# Fitting a helix into LolA

A greasy cavity with polar and charged groups at its edge poses two problems for a binder: filling the space, and paying for any polar group it takes away from water. The bacterial lipoprotein carrier LolA presented such a site to a 64-residue minibinder, whose first helix made most of the contacts.

The LolA sequence: MPSLLGIGGVASSEGSLHPAGELHSVQAVFTQEKHLKILARPLISQGTLTFQSPQSLRWEYLQPMHTVLLLHDGHIDKRIEHDGHFERDNGSGVEAMQIVLQDIGSWLDGRFNDNPLFTVHRQDQQTLELRPRDPGMESMIQRIELRLGAQKGVVEQVTIVEGDEDFTVITFSQVVLNEEIPANRFTTP

The starting binder: LMYDPDDPNNPPSPSTAAVLYIIALFWRSLKIPLLKLVAKELREAGDDEADDVEKEIAELEKEN

Computed backbone of the complex, before any changes:
Amino acid sequence: MPSLLGIGGVASSEGSLHPAGELHSVQAVFTQEKHLKILARPLISQGTLTFQSPQSLRWEYLQPMHTVLLLHDGHIDKRIEHDGHFERDNGSGVEAMQIVLQDIGSWLDGRFNDNPLFTVHRQDQQTLELRPRDPGMESMIQRIELRLGAQKGVVEQVTIVEGDEDFTVITFSQVVLNEEIPANRFTTP
Amino acid sequence: LMYDPDDPNNPPSPSTAAVLYIIALFWRSLKIPLLKLVAKELREAGDDEADDVEKEIAELEKEN
Repeated sequence: MPSLLGIGGVASSEGSLHPAGELHSVQAVFTQEKHLKILARPLISQGTLTFQSPQSLRWEYLQPMHTVLLLHDGHIDKRIEHDGHFERDNGSGVEAMQIVLQDIGSWLDGRFNDNPLFTVHRQDQQTLELRPRDPGMESMIQRIELRLGAQKGVVEQVTIVEGDEDFTVITFSQVVLNEEIPANRFTTP
Repeated sequence: LMYDPDDPNNPPSPSTAAVLYIIALFWRSLKIPLLKLVAKELREAGDDEADDVEKEIAELEKEN
């Protein structure tokens, strides 16, 4: 009878368990390397990702600074922890993020197979390249490169290129798909 | 982070691609706070590289 104790939650995406066979949530741990021209060695960051389709995100850096980005119901909340408490940061970048988020809602209504924000080029079996169509967006983030993992539906690595010597590599691990996520994960730091 | 496994070409959905871009903007917005932390740690370690990092912070703060 030990098999009953060994029944783990093997998440299955084959069954359309929740809406129409789509992936609807992901949780993961990440390690990030940020390469900057000024630094002799890349900055190493560690954190977690929680995402629930269509637009609920918790992106949290735990090291070296504890910072949280929350997307939920069309709103963006950027928080930085200082002395054991989170402070809202309405400054740099939030307005640009809000504009992008608003544009997504408008474009998703009828254009699923055409990516209105990015050209998408498949470079090989495991690699996709996203380039912003808008020059203003491209001036901030030149391109995003994705490496697809062995786990179906999951990107293994993301490379964000801001410039020739400025790029960031994000590697995901400990991926959990389609588990229920409490709604307060997207609303409280 | 996620892509549609039912798409035979496996491109990221428009919402996934846009979320990735927003994450990139978030990370970009943390550049000055992160460099300040690096400069503080270098200074506490007595590492003169702190001078170069502090100069970079000052240059970035001059940009709009």

Every structure here, and every gain, loss or tie in binding, was computed rather than measured. Each mutant carried one swap in the binder and was compared with the incumbent, the best design so far.

## The first helix and its leading loop

L25→A was predicted to bind more weakly than the starting design. Midway along the first helix, the leucine had touched LolA's A96, M97 and M140, whereas alanine reached only M97. Trimming the side chain probably left hydrophobic space unfilled, and the leucine stayed.

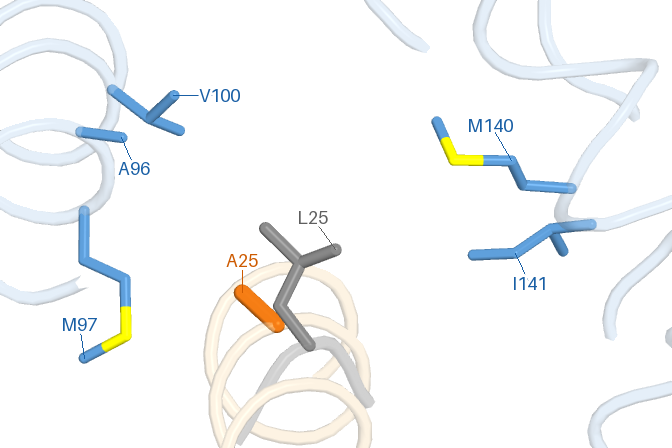
L25→A beside LolA's A96, M97 and M140, with the old side chain gray, the new one orange and target residues blue. Here and below, any dashes link polar atoms that lie close in one sampled model; some don't hold up in repeat predictions, and the text doesn't count them.

M2→L, in the binder's N-terminal loop, left predicted binding about the same. Methionine had rested on LolA's F51, and leucine added L23, H24 and V26. The broader contact brought no clear benefit, so the swap was dropped.

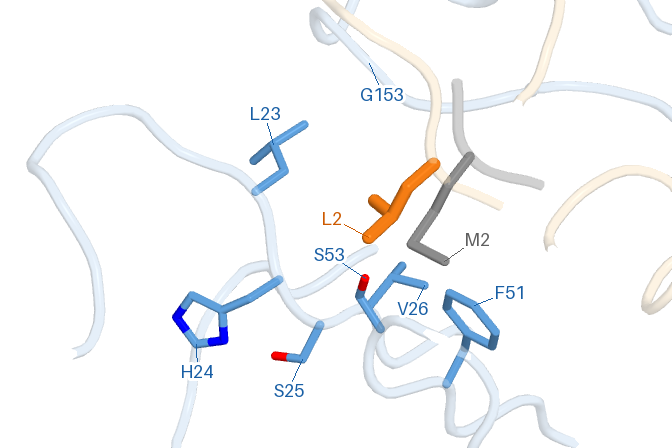
M2→L near LolA's L23, H24, V26 and F51.

Back on the first helix, A17→G was also predicted to bind about as well as the incumbent, and was not kept. Alanine's methyl group had leaned on the target's F118, while glycine only grazed F118, L130 and I144. That methyl apparently contributed little.

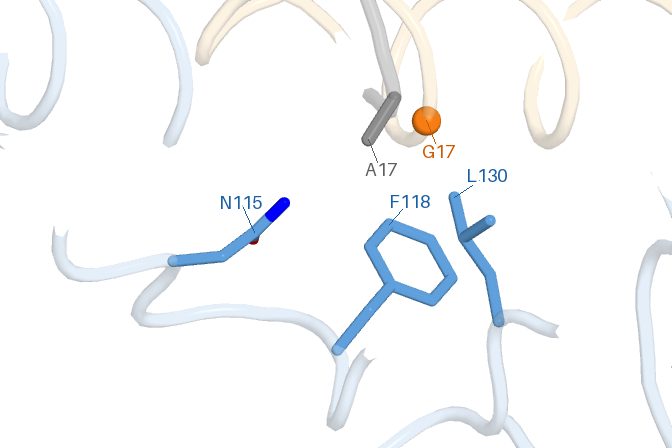
A17→G with LolA's N115, F118 and L130.

I22→M made no real difference to predicted binding. The branched isoleucine had met LolA's L71, M97, V100 and L101, and methionine retained M97 and L101. This patch seemed to tolerate another hydrophobic shape, but the starting design remained the incumbent.

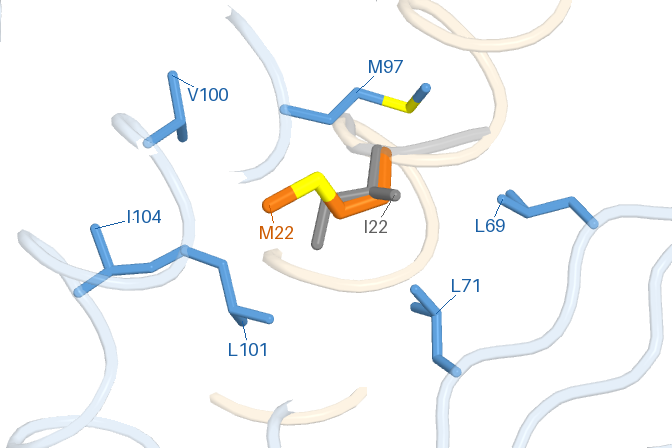
I22→M among LolA's L71, M97, V100 and L101.

## Along the first helix, from rim to cavity

The P33→R mutant was predicted to bind more tightly, and it became the incumbent. Proline had touched only LolA's M65. Arginine kept that contact, reached I80 and formed a salt bridge with D89, despite approaching the target's positively charged K78. The new contacts plausibly outweighed that repulsion. Replacing proline, which cannot donate a backbone hydrogen bond, may also have steadied the helix.

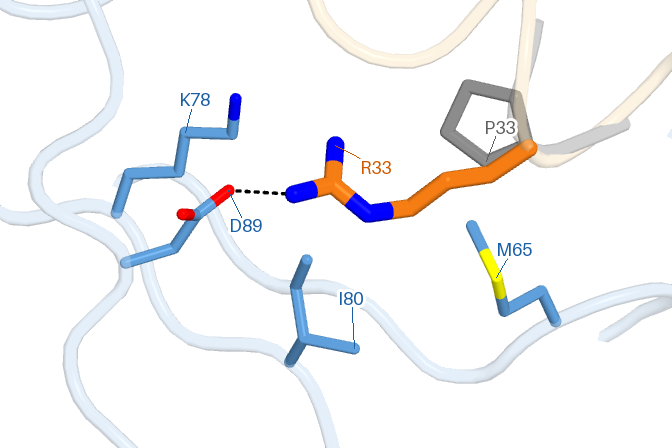
P33→R beside LolA's M65, K78, I80 and D89.

With F26→M, the design was predicted to bind far more weakly. The phenylalanine had nestled among LolA's W59, Y61, T67, V68, L69 and K78. The mutant could not be placed reliably, so its contacts were unknown, but a flexible chain was probably a poor substitute for a broad, rigid ring.

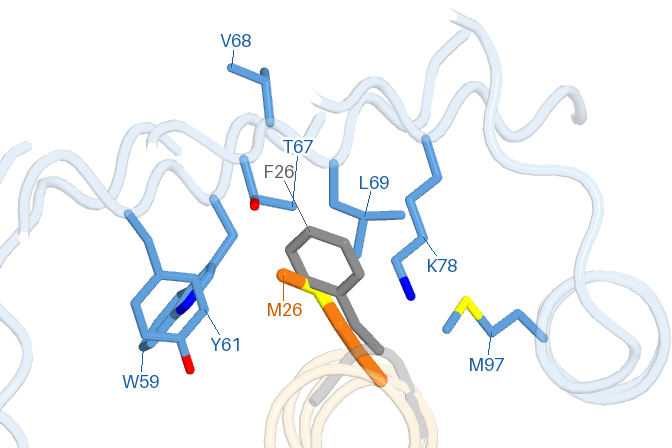
F26→M with LolA's W59, Y61, T67, V68, L69 and K78.

A17→S was predicted to bind more weakly and was discarded. Serine preserved alanine's contact with the target's F118, added W107 and hydrogen-bonded to N115. Since glycine had been tolerated here, the hydroxyl was the likely problem: removing its water may have cost more than the new bond returned.

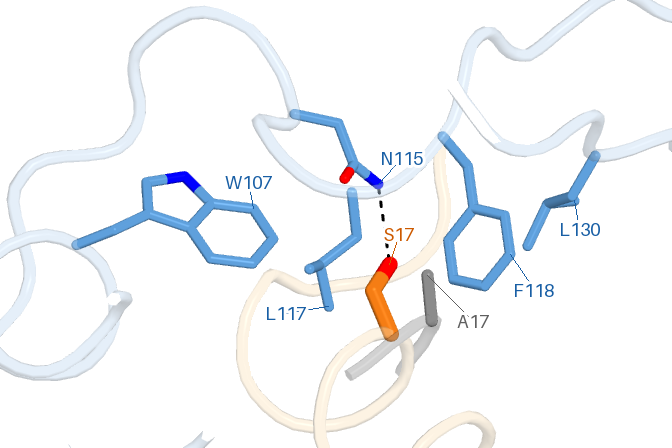
A17→S near LolA's W107, N115 and F118.

## The second helix and a target loop

On the binder's second helix, E49→L was predicted to bind much more weakly. In the incumbent, glutamate lay against LolA's A40 and hydrogen-bonded to its backbone. Leucine could make no such bond and merely brushed the target's I38 and L39, suggesting that a polar anchor had been lost with little packing in return.

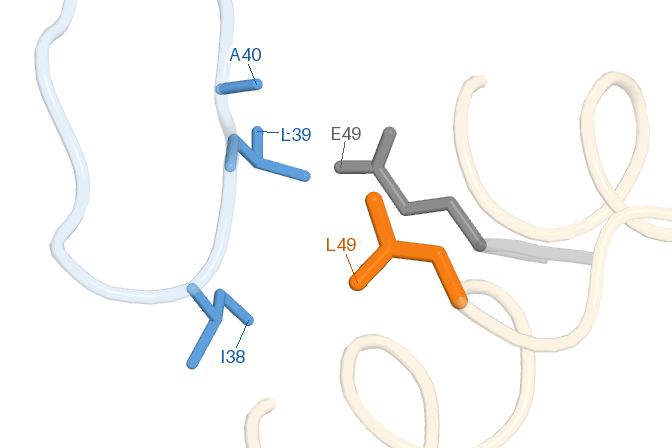
E49→L beside LolA's I38, L39 and A40.

## The cavity wall and its edge

I23→M, on the first helix, was predicted to bind far more weakly. Isoleucine had sat against LolA's W59, and methionine touched both W59 and L57. Contacts elsewhere came and went, but none clearly explained so large a loss.

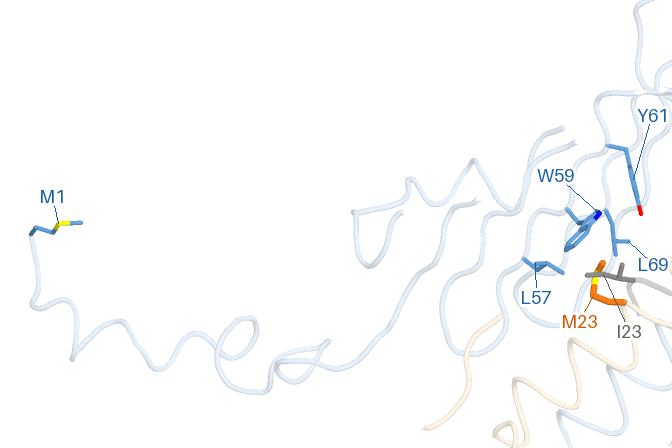
I23→M with LolA's L57, W59, Y61 and L69.

Much weaker binding was also predicted for L20→K. Leucine had nestled against the target's I144 and V158, and the lysine mutant yielded no trustworthy complex. A positive charge would probably be costly to bury among those nonpolar side chains.

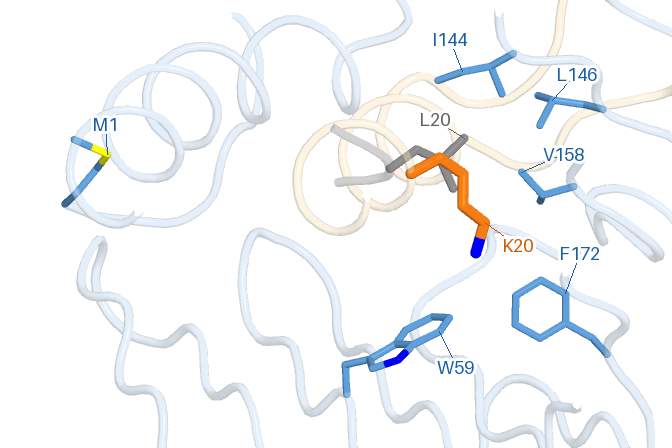
L20→K among LolA's I144, L146, V158 and F172.

The L34→V mutant was predicted to bind about as tightly as the incumbent, which kept its place. Leucine had contacted LolA's P64 and M65, while the shorter valine met L43 instead. One hydrophobic contact seemed to stand in for another.

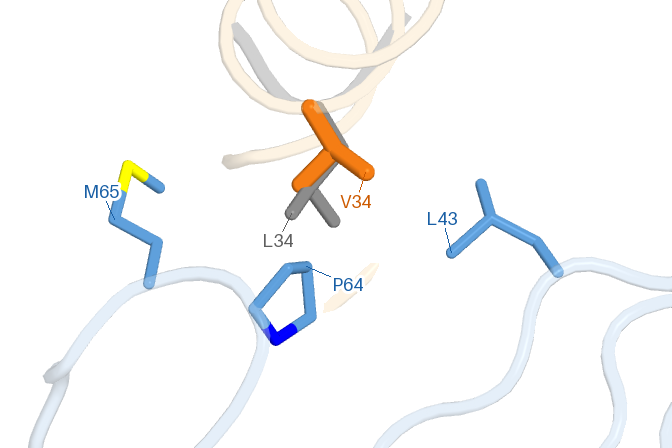
L34→V near LolA's L43, P64 and M65.

F26→Y added a single hydroxyl and was predicted to bind far more weakly. The ring still touched LolA's W59, Y61, L69 and K78, and the tyrosine formed hydrogen bonds to T67 and the backbone of V68 and L69. Those bonds may not have repaid the crowding and dehydration of the hydroxyl. Together with the methionine result, this suggested a pocket suited to a plain, nonpolar ring.

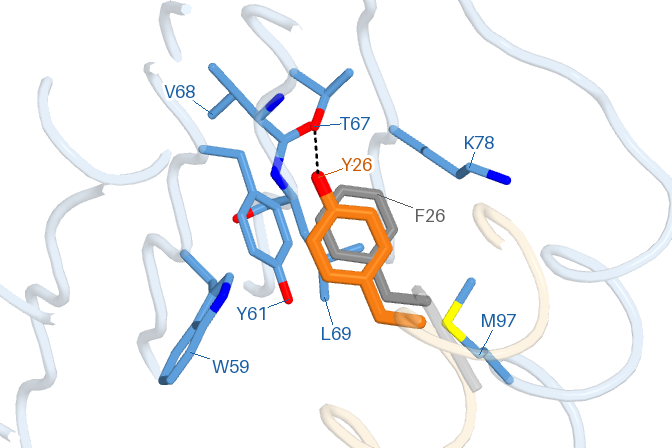
F26→Y among LolA's W59, Y61, T67, V68 and L69.

## The flanks of the interface

Predicted binding hardly moved with M2→V, and methionine stayed. In this incumbent it rested on LolA's L23, as did the valine that replaced it. As with leucine earlier, the loop position appeared indifferent to the hydrophobic shape on offer.

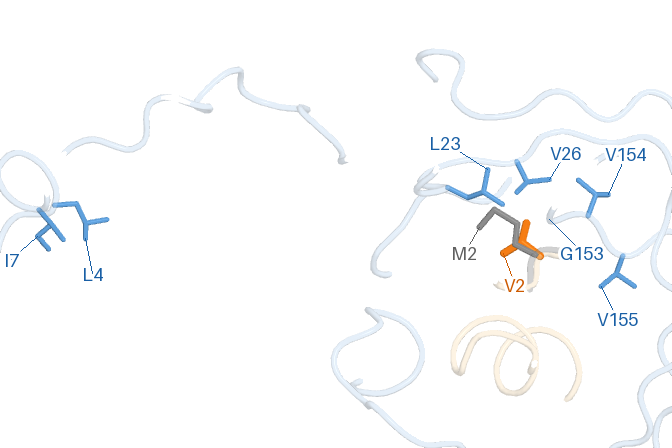
M2→V near LolA's L23, V26 and V154.

E49→R was predicted to bind much more weakly. No dependable placement emerged for this mutant, but arginine's side chain donates hydrogen bonds, whereas glutamate's accepts them. The losses with both leucine and arginine suggested that the backbone of LolA's A40 needed an acceptor.

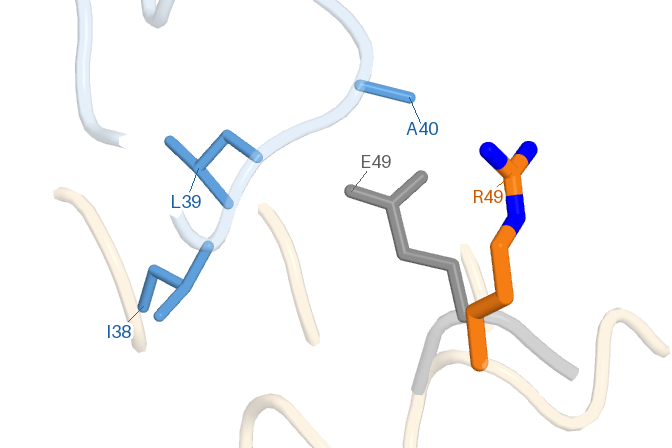
E49→R overlaid on the incumbent's pose, beside LolA's I38, L39 and A40.

## The rim around LolA's M65

L30→Y, on the first helix, was predicted to bind more tightly and joined R33 in a new incumbent. Leucine had touched LolA's Y61 and T67. Tyrosine lay against Y61, M65 and S45, and hydrogen-bonded to S45. A larger ring with a partner for its hydroxyl plausibly suited this spot, although the binder's pose also shifted, so the gain may not have been purely local.

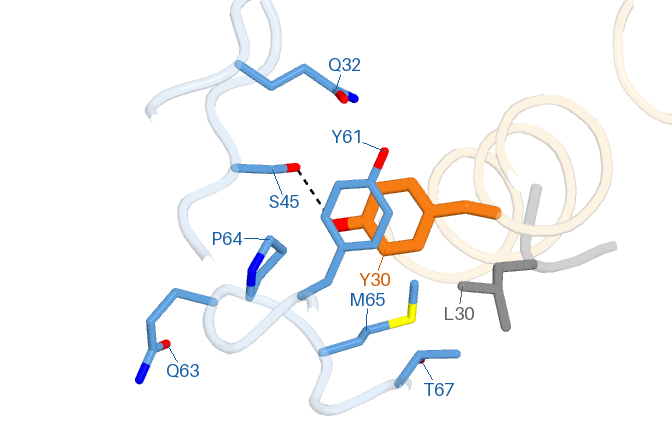
L30→Y with LolA's S45, Y61, M65 and T67.

R33→P restored the starting residue and was predicted to bind far more weakly. Proline held on to the target's M65 but gave up I80 and the salt bridge with D89. Arginine thus still seemed important in the shifted pose, and it was retained.

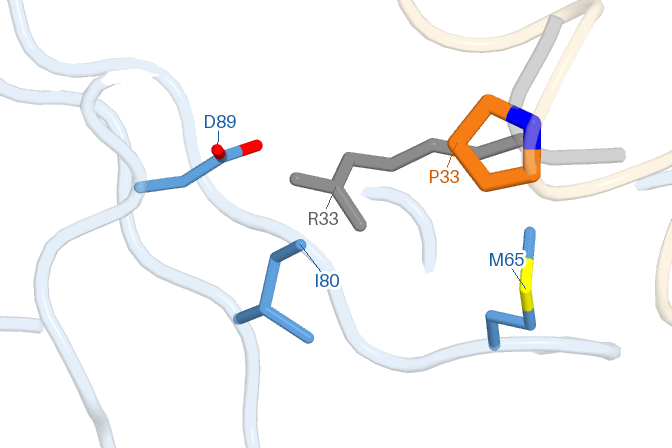
R33→P beside LolA's M65, I80 and D89.

## The whole interface

The best design carried P33→R/L30→Y. It was predicted to bind far more tightly than the starting binder, and its interface was modelled with confidence.

Its sequence: LMYDPDDPNNPPSPSTAAVLYIIALFWRSYKIRLLKLVAKELREAGDDEADDVEKEIAELEKEN

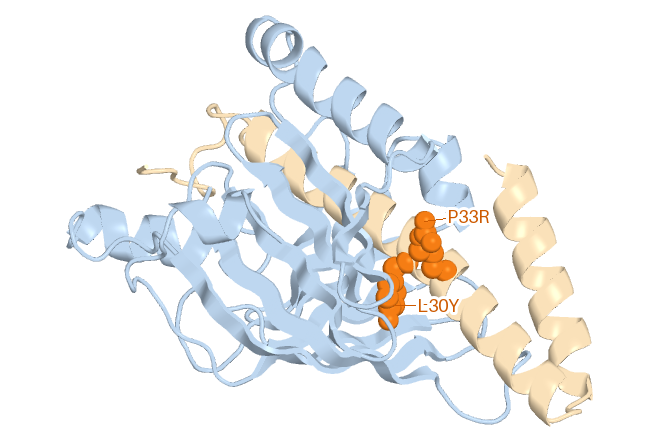
The final complex, with LolA pale blue, the binder pale orange and the side chains from P33→R/L30→Y as orange spheres.

For LolA, the predictions favored a hydrophobic helix with well-placed polar groups at the edges of its interface. In the binder's central stretch, that meant leucine at 20 and 25, isoleucine at 23 and phenylalanine at 26. Farther out, they favored tyrosine at 30 reaching the target's S45, arginine at 33 pairing with its D89, and glutamate at 49 near its A40, although that last contact was not evident in the final pose. Binder positions 2, 22 and 34 tolerated the other hydrophobic residues tried, and 17 accepted alanine or glycine.

The changes to avoid, by these predictions, were a charge at binder position 20, a trimmed side chain at 25, methionine at 23 or 26, proline at 33, and leucine or arginine at 49. Hydroxyls at 17 and 26 were disfavored too, even though both found hydrogen-bond partners.